Target, the ribonuclease P protein component from Tunicatimonas: MRKTFPKREKLTHKKQIDTLFREGKSRVLYPIRFIYLPVTGQVCHQALFTVPKRNYKKAVDRNRIKRQMREAYRLHKHLIPYNPSNNVHFLLGYIYIGKQKAAYQQIETKIKESLVRLIEV

Starting design, a 69-residue minibinder: DFEDYFKNPRLAMDFMREVLEAYENGELTKEEAIWLFEELREIAQKNFSPADKERFERLFEEFMRRILQ

Structure prediction before any mutation:
């Protein structure tokens, strides 16, 4: 079965991104920082992935890390809980905070853990 | 950009608390936690008001002491 990450699941609206960062709950799952905000009135979960320029000057490195986080999310997002009776979805943010480039398996483990933790929200 | 959100003192200090919690749960090393605290201190020194710098430095000193015991 093909796992996809279509455009509607990408968090791109500035106002929603600002709301996520200012009002979302967050947790460090080193080397990532996970931010989440439950919302209503949406048709799907939305996620963004970012790698700060401060610690990674080369675009090729930032793009590789972003792709690794997105791939892990694509493979594991089915774990996100959904209760049709309240119609709640999530705004999600993933920030790479590692000092060094992590192996894909380390990134995947932490992305998966973040999604499992949403069960407790 | 992501760094812009850490120019907000509340958000920066929230992140510092998150780093300490992760360290205490064994999810990152002492060296990784210190590095993240130092990164946040640089942002605070460049961007915060004098009052917010003082609040941040008190929190920074408290958390460093807990890591170093």
């Amino acid at each position: 079965m093909r796992k996809t990450f279509p455009k509607r699941e990408k968090l791109t609206h500035k106002k929603q991104i600002d709301t996520l960062f200012r009002e979302g709950k967050s947790r460090v799952l080193y080397p990532i920082r996970f931010i989440y905000l439950p919302v209503t009135g949406q048709v799907c979960h939305q996620a963004l992935f970012t790698v700060p320029k401060r610690n990674y000057k080369k675009a090729v490195d930032r793009n590789r890390i972003k792709r690794q986080m997105r791939e892990a999310y694509r493979l594991h997002k089915h774990l996100i809980p959904y209760n049709p009776s309240n119609n709640v979805h999530f705004l999600l943010g993933y920030i790479y905070i590692g000092k060094q480039k992590a192996a894909y398996q380390q990134i995947e483990t932490k992305i998966k853990e973040s999604l499992v933790r949403l069960i407790e929200v | 950009d992501f760094e812009d959100y850490f120019k907000n003192p509340r958000l920066a200090m929230d992140f510092m608390r998150e780093v300490l919690e992760a360290y205490e749960n064994g999810e990152l090393t002492k060296e990784e936690a210190i590095w993240l605290f130092e990164e946040l201190r640089e942002i605070a020194q460049k961007n915060f008001s004098p009052a917010d710098k003082e609040r941040f430095e008190r929190l920074f000193e408290e958390f460093m002491r807990r890591i170093l015991q």

The site spans a target helix carrying I17, D18, F21 and R22, strands that include S26 to L29, R33, L48, T50 and I95, and neighbors such as Y30, R54 and I97. It mixes hydrophobic patches with many positive charges, and the binder meets it with three helices and their loops. All structures and binding outcomes here are computed predictions, with nothing measured at the bench. Each candidate is made from the template, the best design so far, and compared with it.

Would E18D with E39Q disrupt binding to the target?

Result: No, predicted binding improves, and this candidate becomes the template. In the binder's second helix, the shorter D18 keeps the hydrogen bond to target S26 and the salt bridge to R33, and adds packing against V28. In the third helix, Q39 gives up a salt bridge to target R54 and a hydrogen bond to N55. Binder Y5 also reaches target I17. Closer packing may outweigh the lost polar contacts, though neither substitution is tested alone.

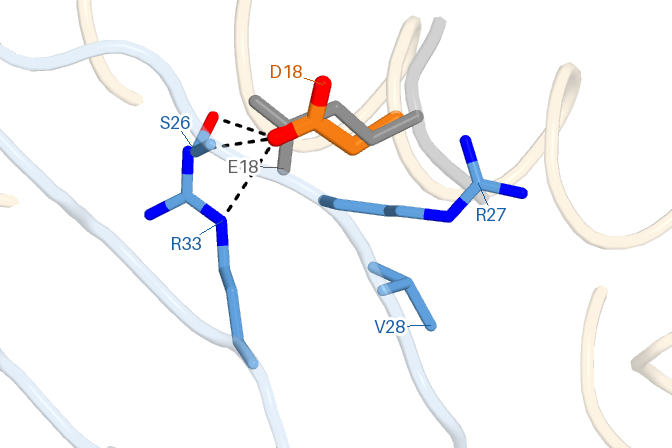
E18D beside target S26, R27, V28 and R33, with the old side chain gray, the new one orange and the target's residues blue. Dashes in these pictures mark polar contacts in a single prediction; the discussion ignores those that don't recur across predictions.

Briefly: what do F6I, L28A and L36G do to binding?

Result: They impair it greatly in the prediction, and no reliable pose emerges. In the template, binder L28 and L36 both rest on target Y30, L36 also meets I97, and F6 only grazes R33 and I95. Glycine removes the side chain at 36 and tends to destabilize helices, making it a plausible but unproven culprit.

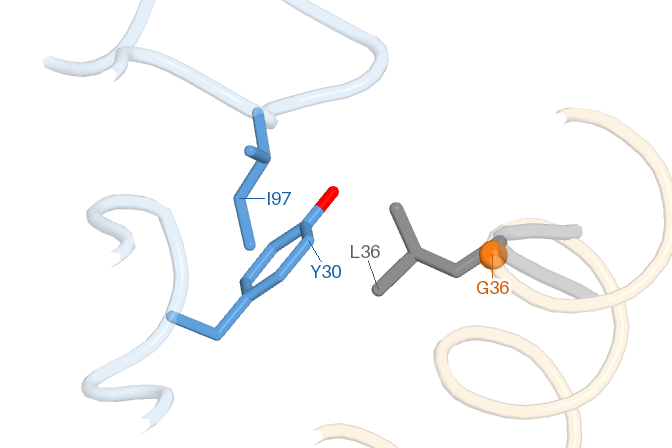
L36G near target Y30 and I97, with the variant laid onto the earlier design's pose.

Compared with the template, does the E3D, F15Y and A22M version bind better?

Result: No, predicted binding declines sharply. Binder D3 forms a salt bridge with target R54, Y15 keeps the phenylalanine's contacts with V28, R33 and I97, and M22 extends from V28 to L29 and Y30. Yet binder F2 slips off target I17, F21 and L48 toward P52 and I95. The bulkier second-helix residues may shift how the binder sits.

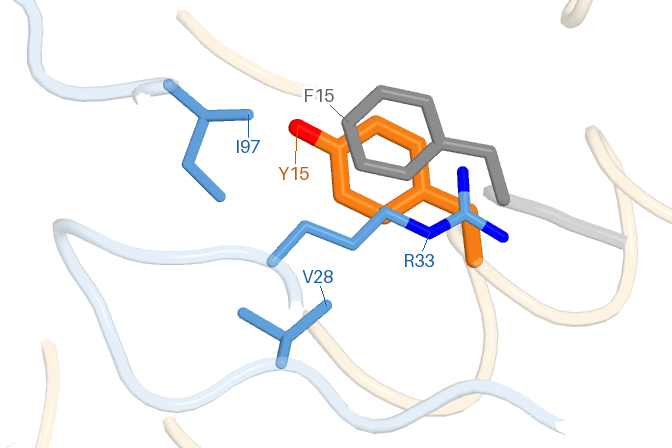
F15Y among target V28, R33 and I97.

Does binding get worse or better with F2Q, E27F and E32L?

Result: Much worse, the prediction says, and the binder docks differently. Binder F2, near the chain's start, leaves its hydrophobic patch on becoming glutamine and hydrogen-bonds to target S26 and R27. Loop residue 27 trades salt bridges with target R27 and R117 for the vacated I17, F21 and L48, while binder 32 moves from Y30 to D18, F21 and R22. That patch seems to attract an aromatic ring wherever the binder offers one.

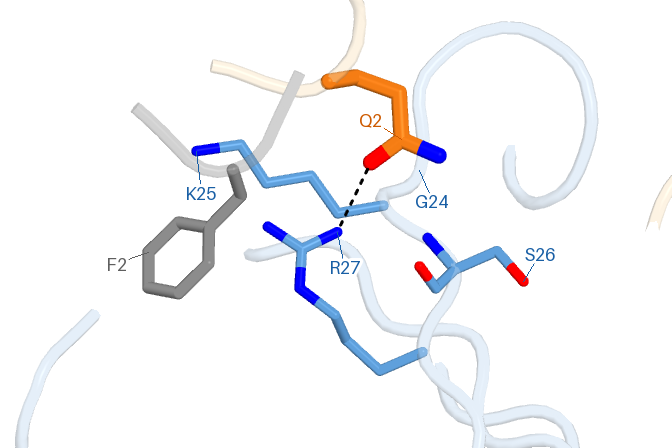
F2Q near target G24, K25, S26 and R27, with the old binder laid onto the new pose.

Would E3Y with E42V make the binder better?

Result: Probably not; predicted binding looks about the same, so the template stays. Y3, in the first helix, adds target P52 to the existing contact with R54. V42, in the third, loses its salt bridge to R54 and finds no lasting partner. Either that bridge matters little or the changes offset each other.

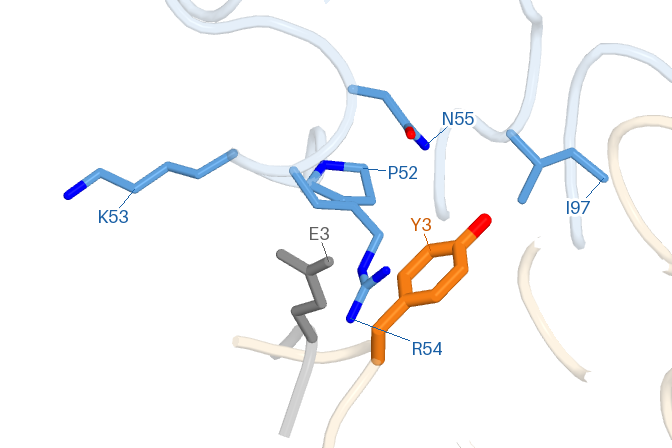
E3Y beside target P52, K53, R54, N55 and I97.

Are E3L and F15R expected to increase affinity for the target?

Result: No; a large decrease is expected, with no dependable pose. Binder E3 previously lay against target R54, and F15 against V28, R33 and I97. Arginine at 15 would bring a positive charge into a largely hydrophobic spot beside target R33, a likely mismatch.

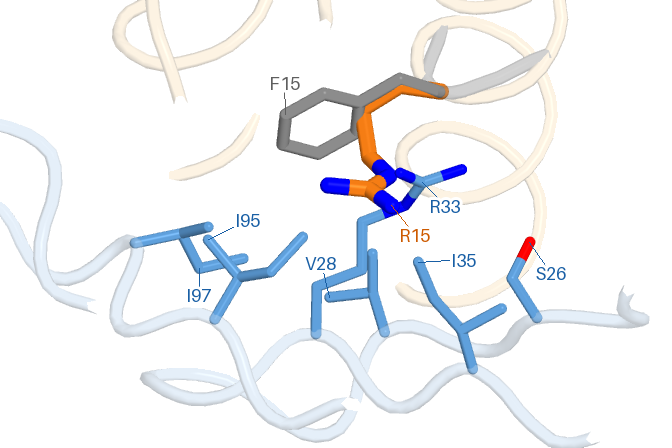
F15R near target S26, V28, R33, I35, I95 and I97, with the variant laid onto the earlier design's pose.

Would F15D with I43A disrupt binding?

Result: Yes, predicted binding is severely disrupted, and the binder cannot be placed with confidence. Aspartate could in principle pair with target R33, but it cannot cover V28 and I97 as the ring does. I43A also trims a third-helix side chain that lay against target R54. Lost packing may explain the result.

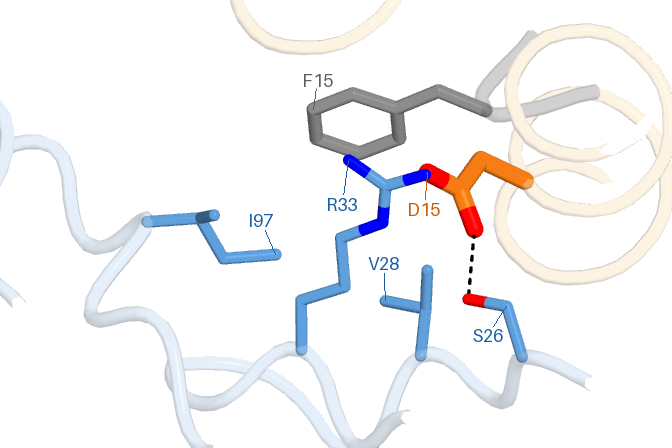
F15D near target S26, V28, R33 and I97.

In short, how do Y5L, D18N and Q39N affect binding?

Result: They weaken predicted binding substantially. In the first helix, L5 keeps target F21 but loses I17 and the tyrosine's packing and hydrogen bond with target D18. Binder N18 retains S26 and V28 without the R33 salt bridge, and N39 remains marginal. Binder F2 again leaves target I17, F21 and L48, suggesting that this end of the interface loosens.

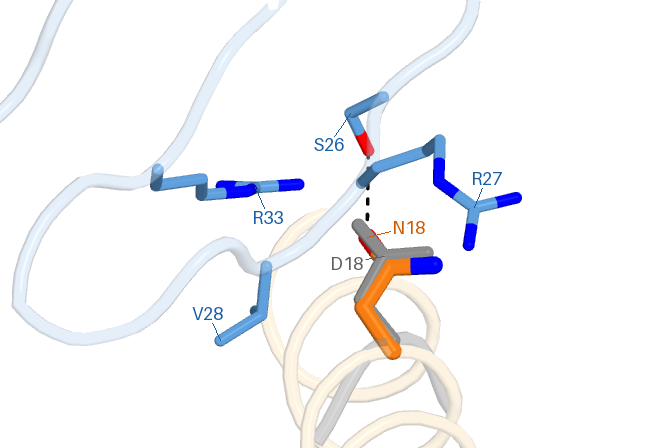
D18N beside target S26, R27, V28 and R33.

Set against the template, has the E21W and I43Y version improved binding?

Result: No, predicted binding has fallen steeply. In the second helix, W21 replaces a salt bridge to target R27 with simple packing. Y43 hardly reaches target R54, where isoleucine made contact, and binder D18 loses V28. Larger rings seem to add no useful grip at these arginines.

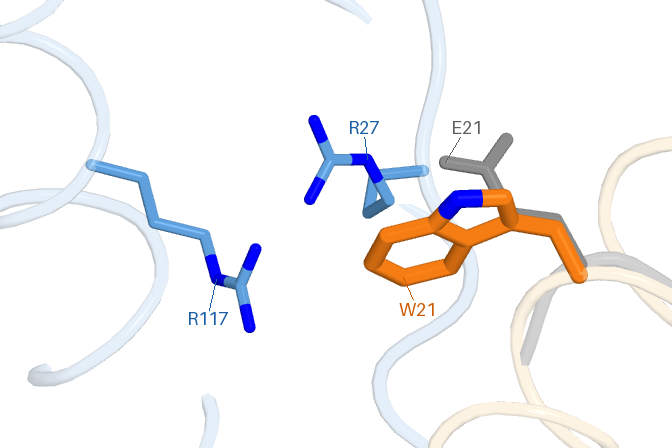
E21W near target R27 and R117.

Can you tell me whether binding gets worse or better with F2Y and L28A?

Result: Better, according to the prediction, and both substitutions enter the template. Binder Y2 keeps target F21 and T50 while exchanging I17 and L48 for P52 and I95. Loop residue A28 largely lets go of target Y30, and neighboring E27 gains packing on L29. Tyrosine preserves an aromatic ring at the hydrophobic patch, though the contacts do not clearly explain the gain. L28A, also present in an earlier failed candidate, is evidently acceptable here.

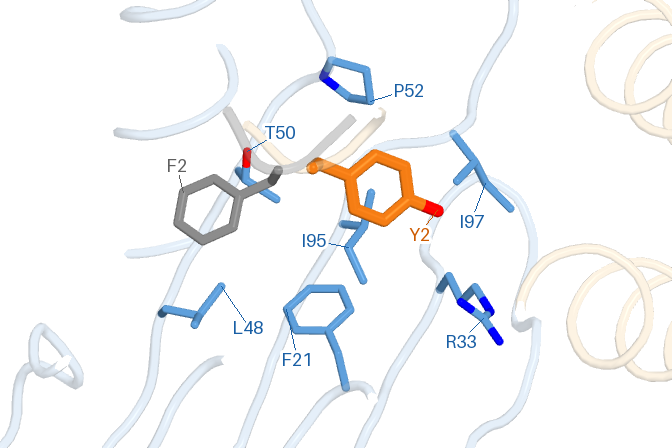
F2Y among target F21, R33, L48, T50, P52, I95 and I97.

Would D14N, D18A and E27D make the binder better?

Result: Probably, yes; predicted binding improves, and this becomes the template. Binder D27 loses the salt bridge to target R27 but keeps R117 and L29, and gains a backbone-to-backbone hydrogen bond with Y30. The shorter side chain may let the loop settle closer. Binder A18 only packs against target S26, so the R33 salt bridge is dispensable here, and N14 has no steady partner. Binder Y2 shifts back to target I17 and L48, while F6 picks up P52.

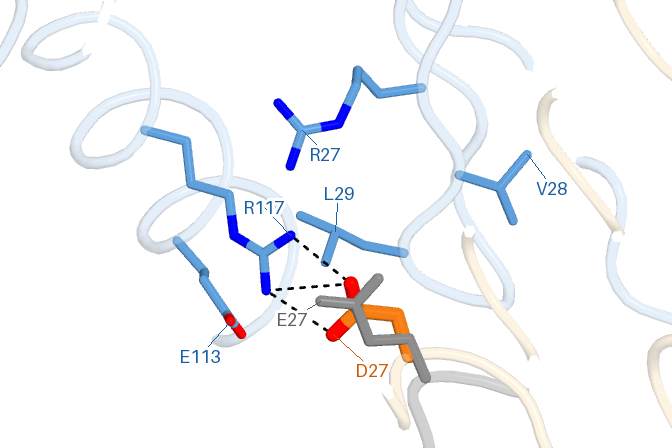
E27D beside target R27, V28, L29, E113 and R117.

Is Y5V with L11M expected to raise affinity?

Result: No; a large drop is expected. Binder V5 still touches target F21 but loses the packing and hydrogen bond with D18. M11, in the second helix, adds target R22 to its F21 contact. As with leucine earlier, a smaller aliphatic residue at 5 seems unable to do both of tyrosine's jobs.

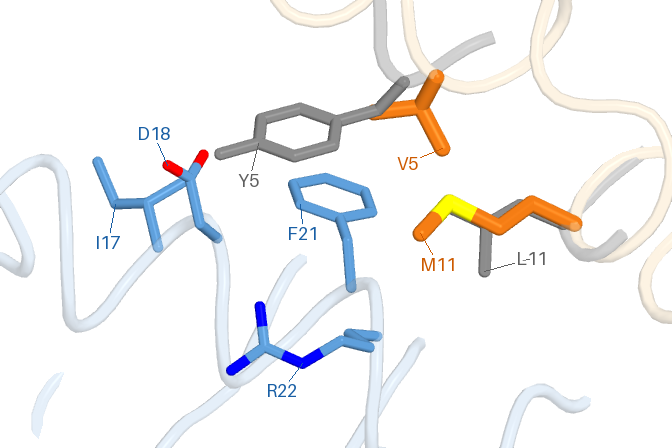
Y5V and L11M beside target I17, D18, F21 and R22.

Would E3L with E42F disrupt binding to the target?

Result: Yes, predicted binding weakens, and the template stays. Binder L3 exchanges a hydrogen bond to the backbone of target K53 for packing on P52 and R54. F42 loses the R54 salt bridge and scarcely reaches that residue. Binder Y2 and F6 also shed hydrophobic contacts. Since an earlier candidate tolerates replacing both glutamates, lost charge alone is an unlikely explanation.

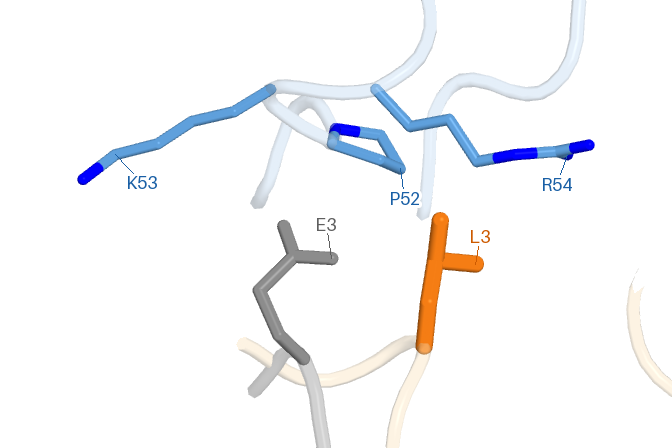
E3L beside target P52, K53 and R54.

Briefly: Y2V with L36W, and binding?

Result: Predicted binding suffers badly. Binder V2 keeps target F21 and T50 and gains P52, but no longer reaches I17 or L48. W36 leaves target Y30, packs against N55 and I97, and hydrogen-bonds to the I97 backbone. Valine may be too small for its patch and tryptophan too large for leucine's place.

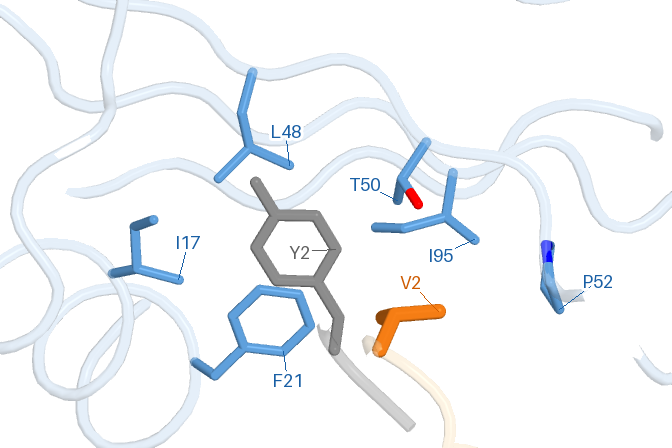
Y2V among target I17, F21, L48, T50, P52 and I95.

Does the E3P, L11W and D27E version bind better than the template?

Result: No, predicted binding declines greatly. Binder E27 regains the salt bridge to target R27 and keeps the Y30 backbone bond, which therefore does not require aspartate. P3 loses the hydrogen bond to target K53. W11 contacts target F21 and R22, while binder Y2 loses F21. Proline may distort the first helix, or tryptophan may crowd Y2 away.

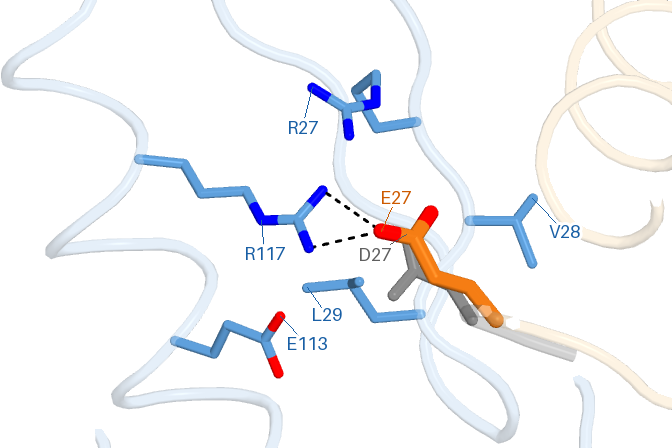
D27E beside target R27, V28, L29, E113 and R117.

Is binding worse or better with F6E and R10P?

Result: Most likely neither; the prediction is about level, and the template stays. In the first helix, E6 swaps packing on target P52 and I95 for a salt bridge to R54. P10, early in the second helix, loses a hydrogen bond to the target R22 backbone. Binder Y2 moves onto P52 and I95 and hydrogen-bonds to R33, which may compensate.

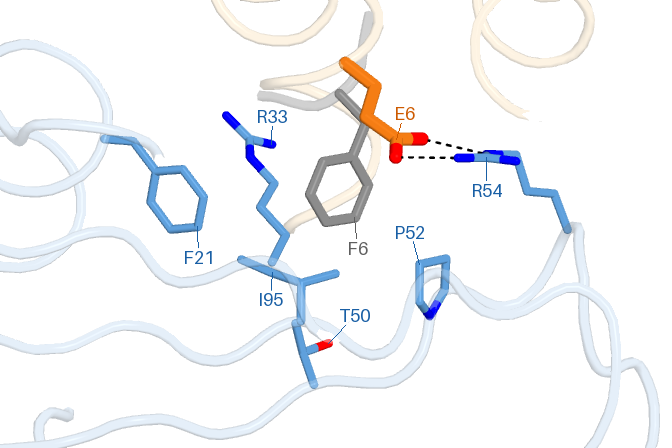
F6E near target F21, R33, T50, P52, R54 and I95.

Would Y2T, Y5K and Q39E improve the binder?

Result: Probably not; predicted binding looks far worse. Binder T2 hydrogen-bonds to target T50 but abandons I17, F21 and L48. K5 forms a salt bridge with target D18 and still touches F21, while E39 turns a hydrogen bond with R54 into a salt bridge. The new charge pairs apparently cannot make up for two lost aromatic rings.

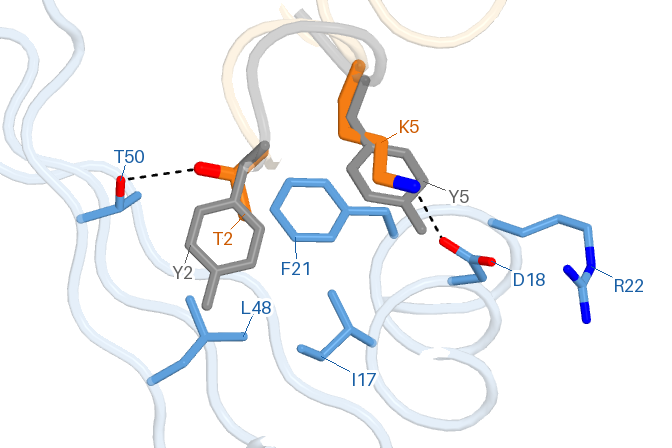
Y2T and Y5K near target I17, D18, F21, R22, L48 and T50.

Are A22F, E32S and E42D expected to increase affinity?

Result: No; a large decrease is expected, and no credible pose is found. Binder A22 sits against target V28, where phenylalanine may not fit, consistent with the earlier methionine candidate. The other substitutions shorten third-helix side chains that rested on target Y30 and R54, so the cause remains uncertain.

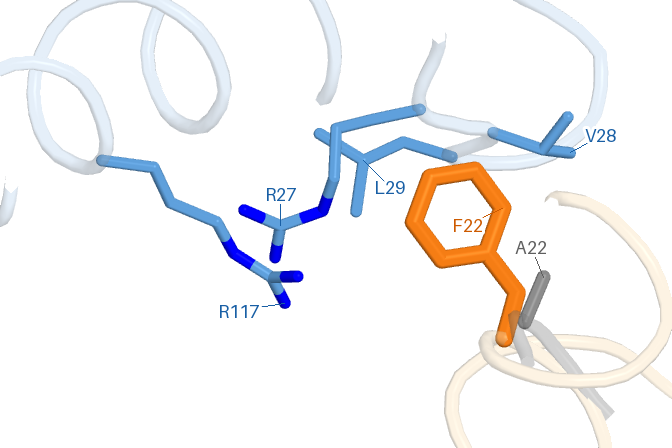
A22F near target R27, V28, L29 and R117, with the variant laid onto the earlier design's pose.

Would E3A with E32Y disrupt binding?

Result: Yes, predicted binding drops drastically, leaving no trustworthy pose. Alanine at binder position 3 cannot supply a side-chain hydrogen bond to target K53, and tyrosine at 32 puts a bulky ring where glutamate lay against Y30. Crowding is possible, but the earlier contacts do not settle it.

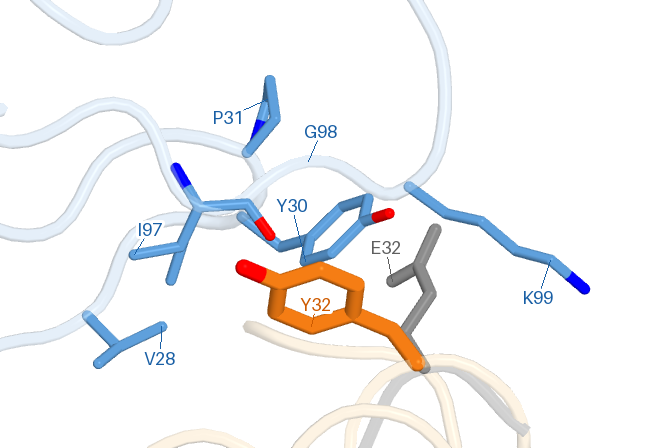
E32Y near target V28, Y30, P31, I97, G98 and K99, with the variant laid onto the earlier design's pose.

The best design overall is the template formed by D14N, D18A and E27D: DYEDYFKNPRLAMNFMRAVLEAYENGDATKEEAIWLFEQLREIAQKNFSPADKERFERLFEEFMRRILQ

Relative to the start, it carries F2Y, D14N, E18A, E27D, L28A and E39Q. Its predicted binding is far better, and its interface is modelled with confidence.

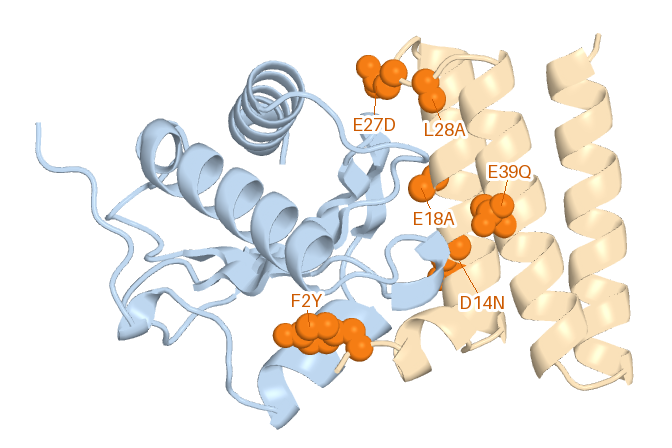
The final complex, with the target pale blue, the binder pale orange and side chains that differ from the start as orange spheres.

What does this target want from a binder?

Because substitutions always come in groups, each preference is an inference. The predictions favor phenylalanine or tyrosine at binder position 2, against target I17, F21, L48 and T50, and tyrosine at 5, covering F21 and hydrogen-bonding to target D18. They favor phenylalanine at 15 against target V28, R33 and I97, a small residue at 22 beside V28, and leucine at 36 against Y30 and I97. Glutamate at binder 32 rests on target Y30, W35 lies against N55, G98 and K99, and an acidic residue at 27 pairs with R117.

Binder positions 6, 10, 18, 28 and 39 look more adaptable, and 3 and 42 tolerate some replacements. The predictions argue against removing the aromatic rings at 2, 5 and 15, enlarging 11 or 22, or putting glycine or tryptophan at 36. Despite the target's many positive charges, they favor well-fitted packing over extra salt bridges.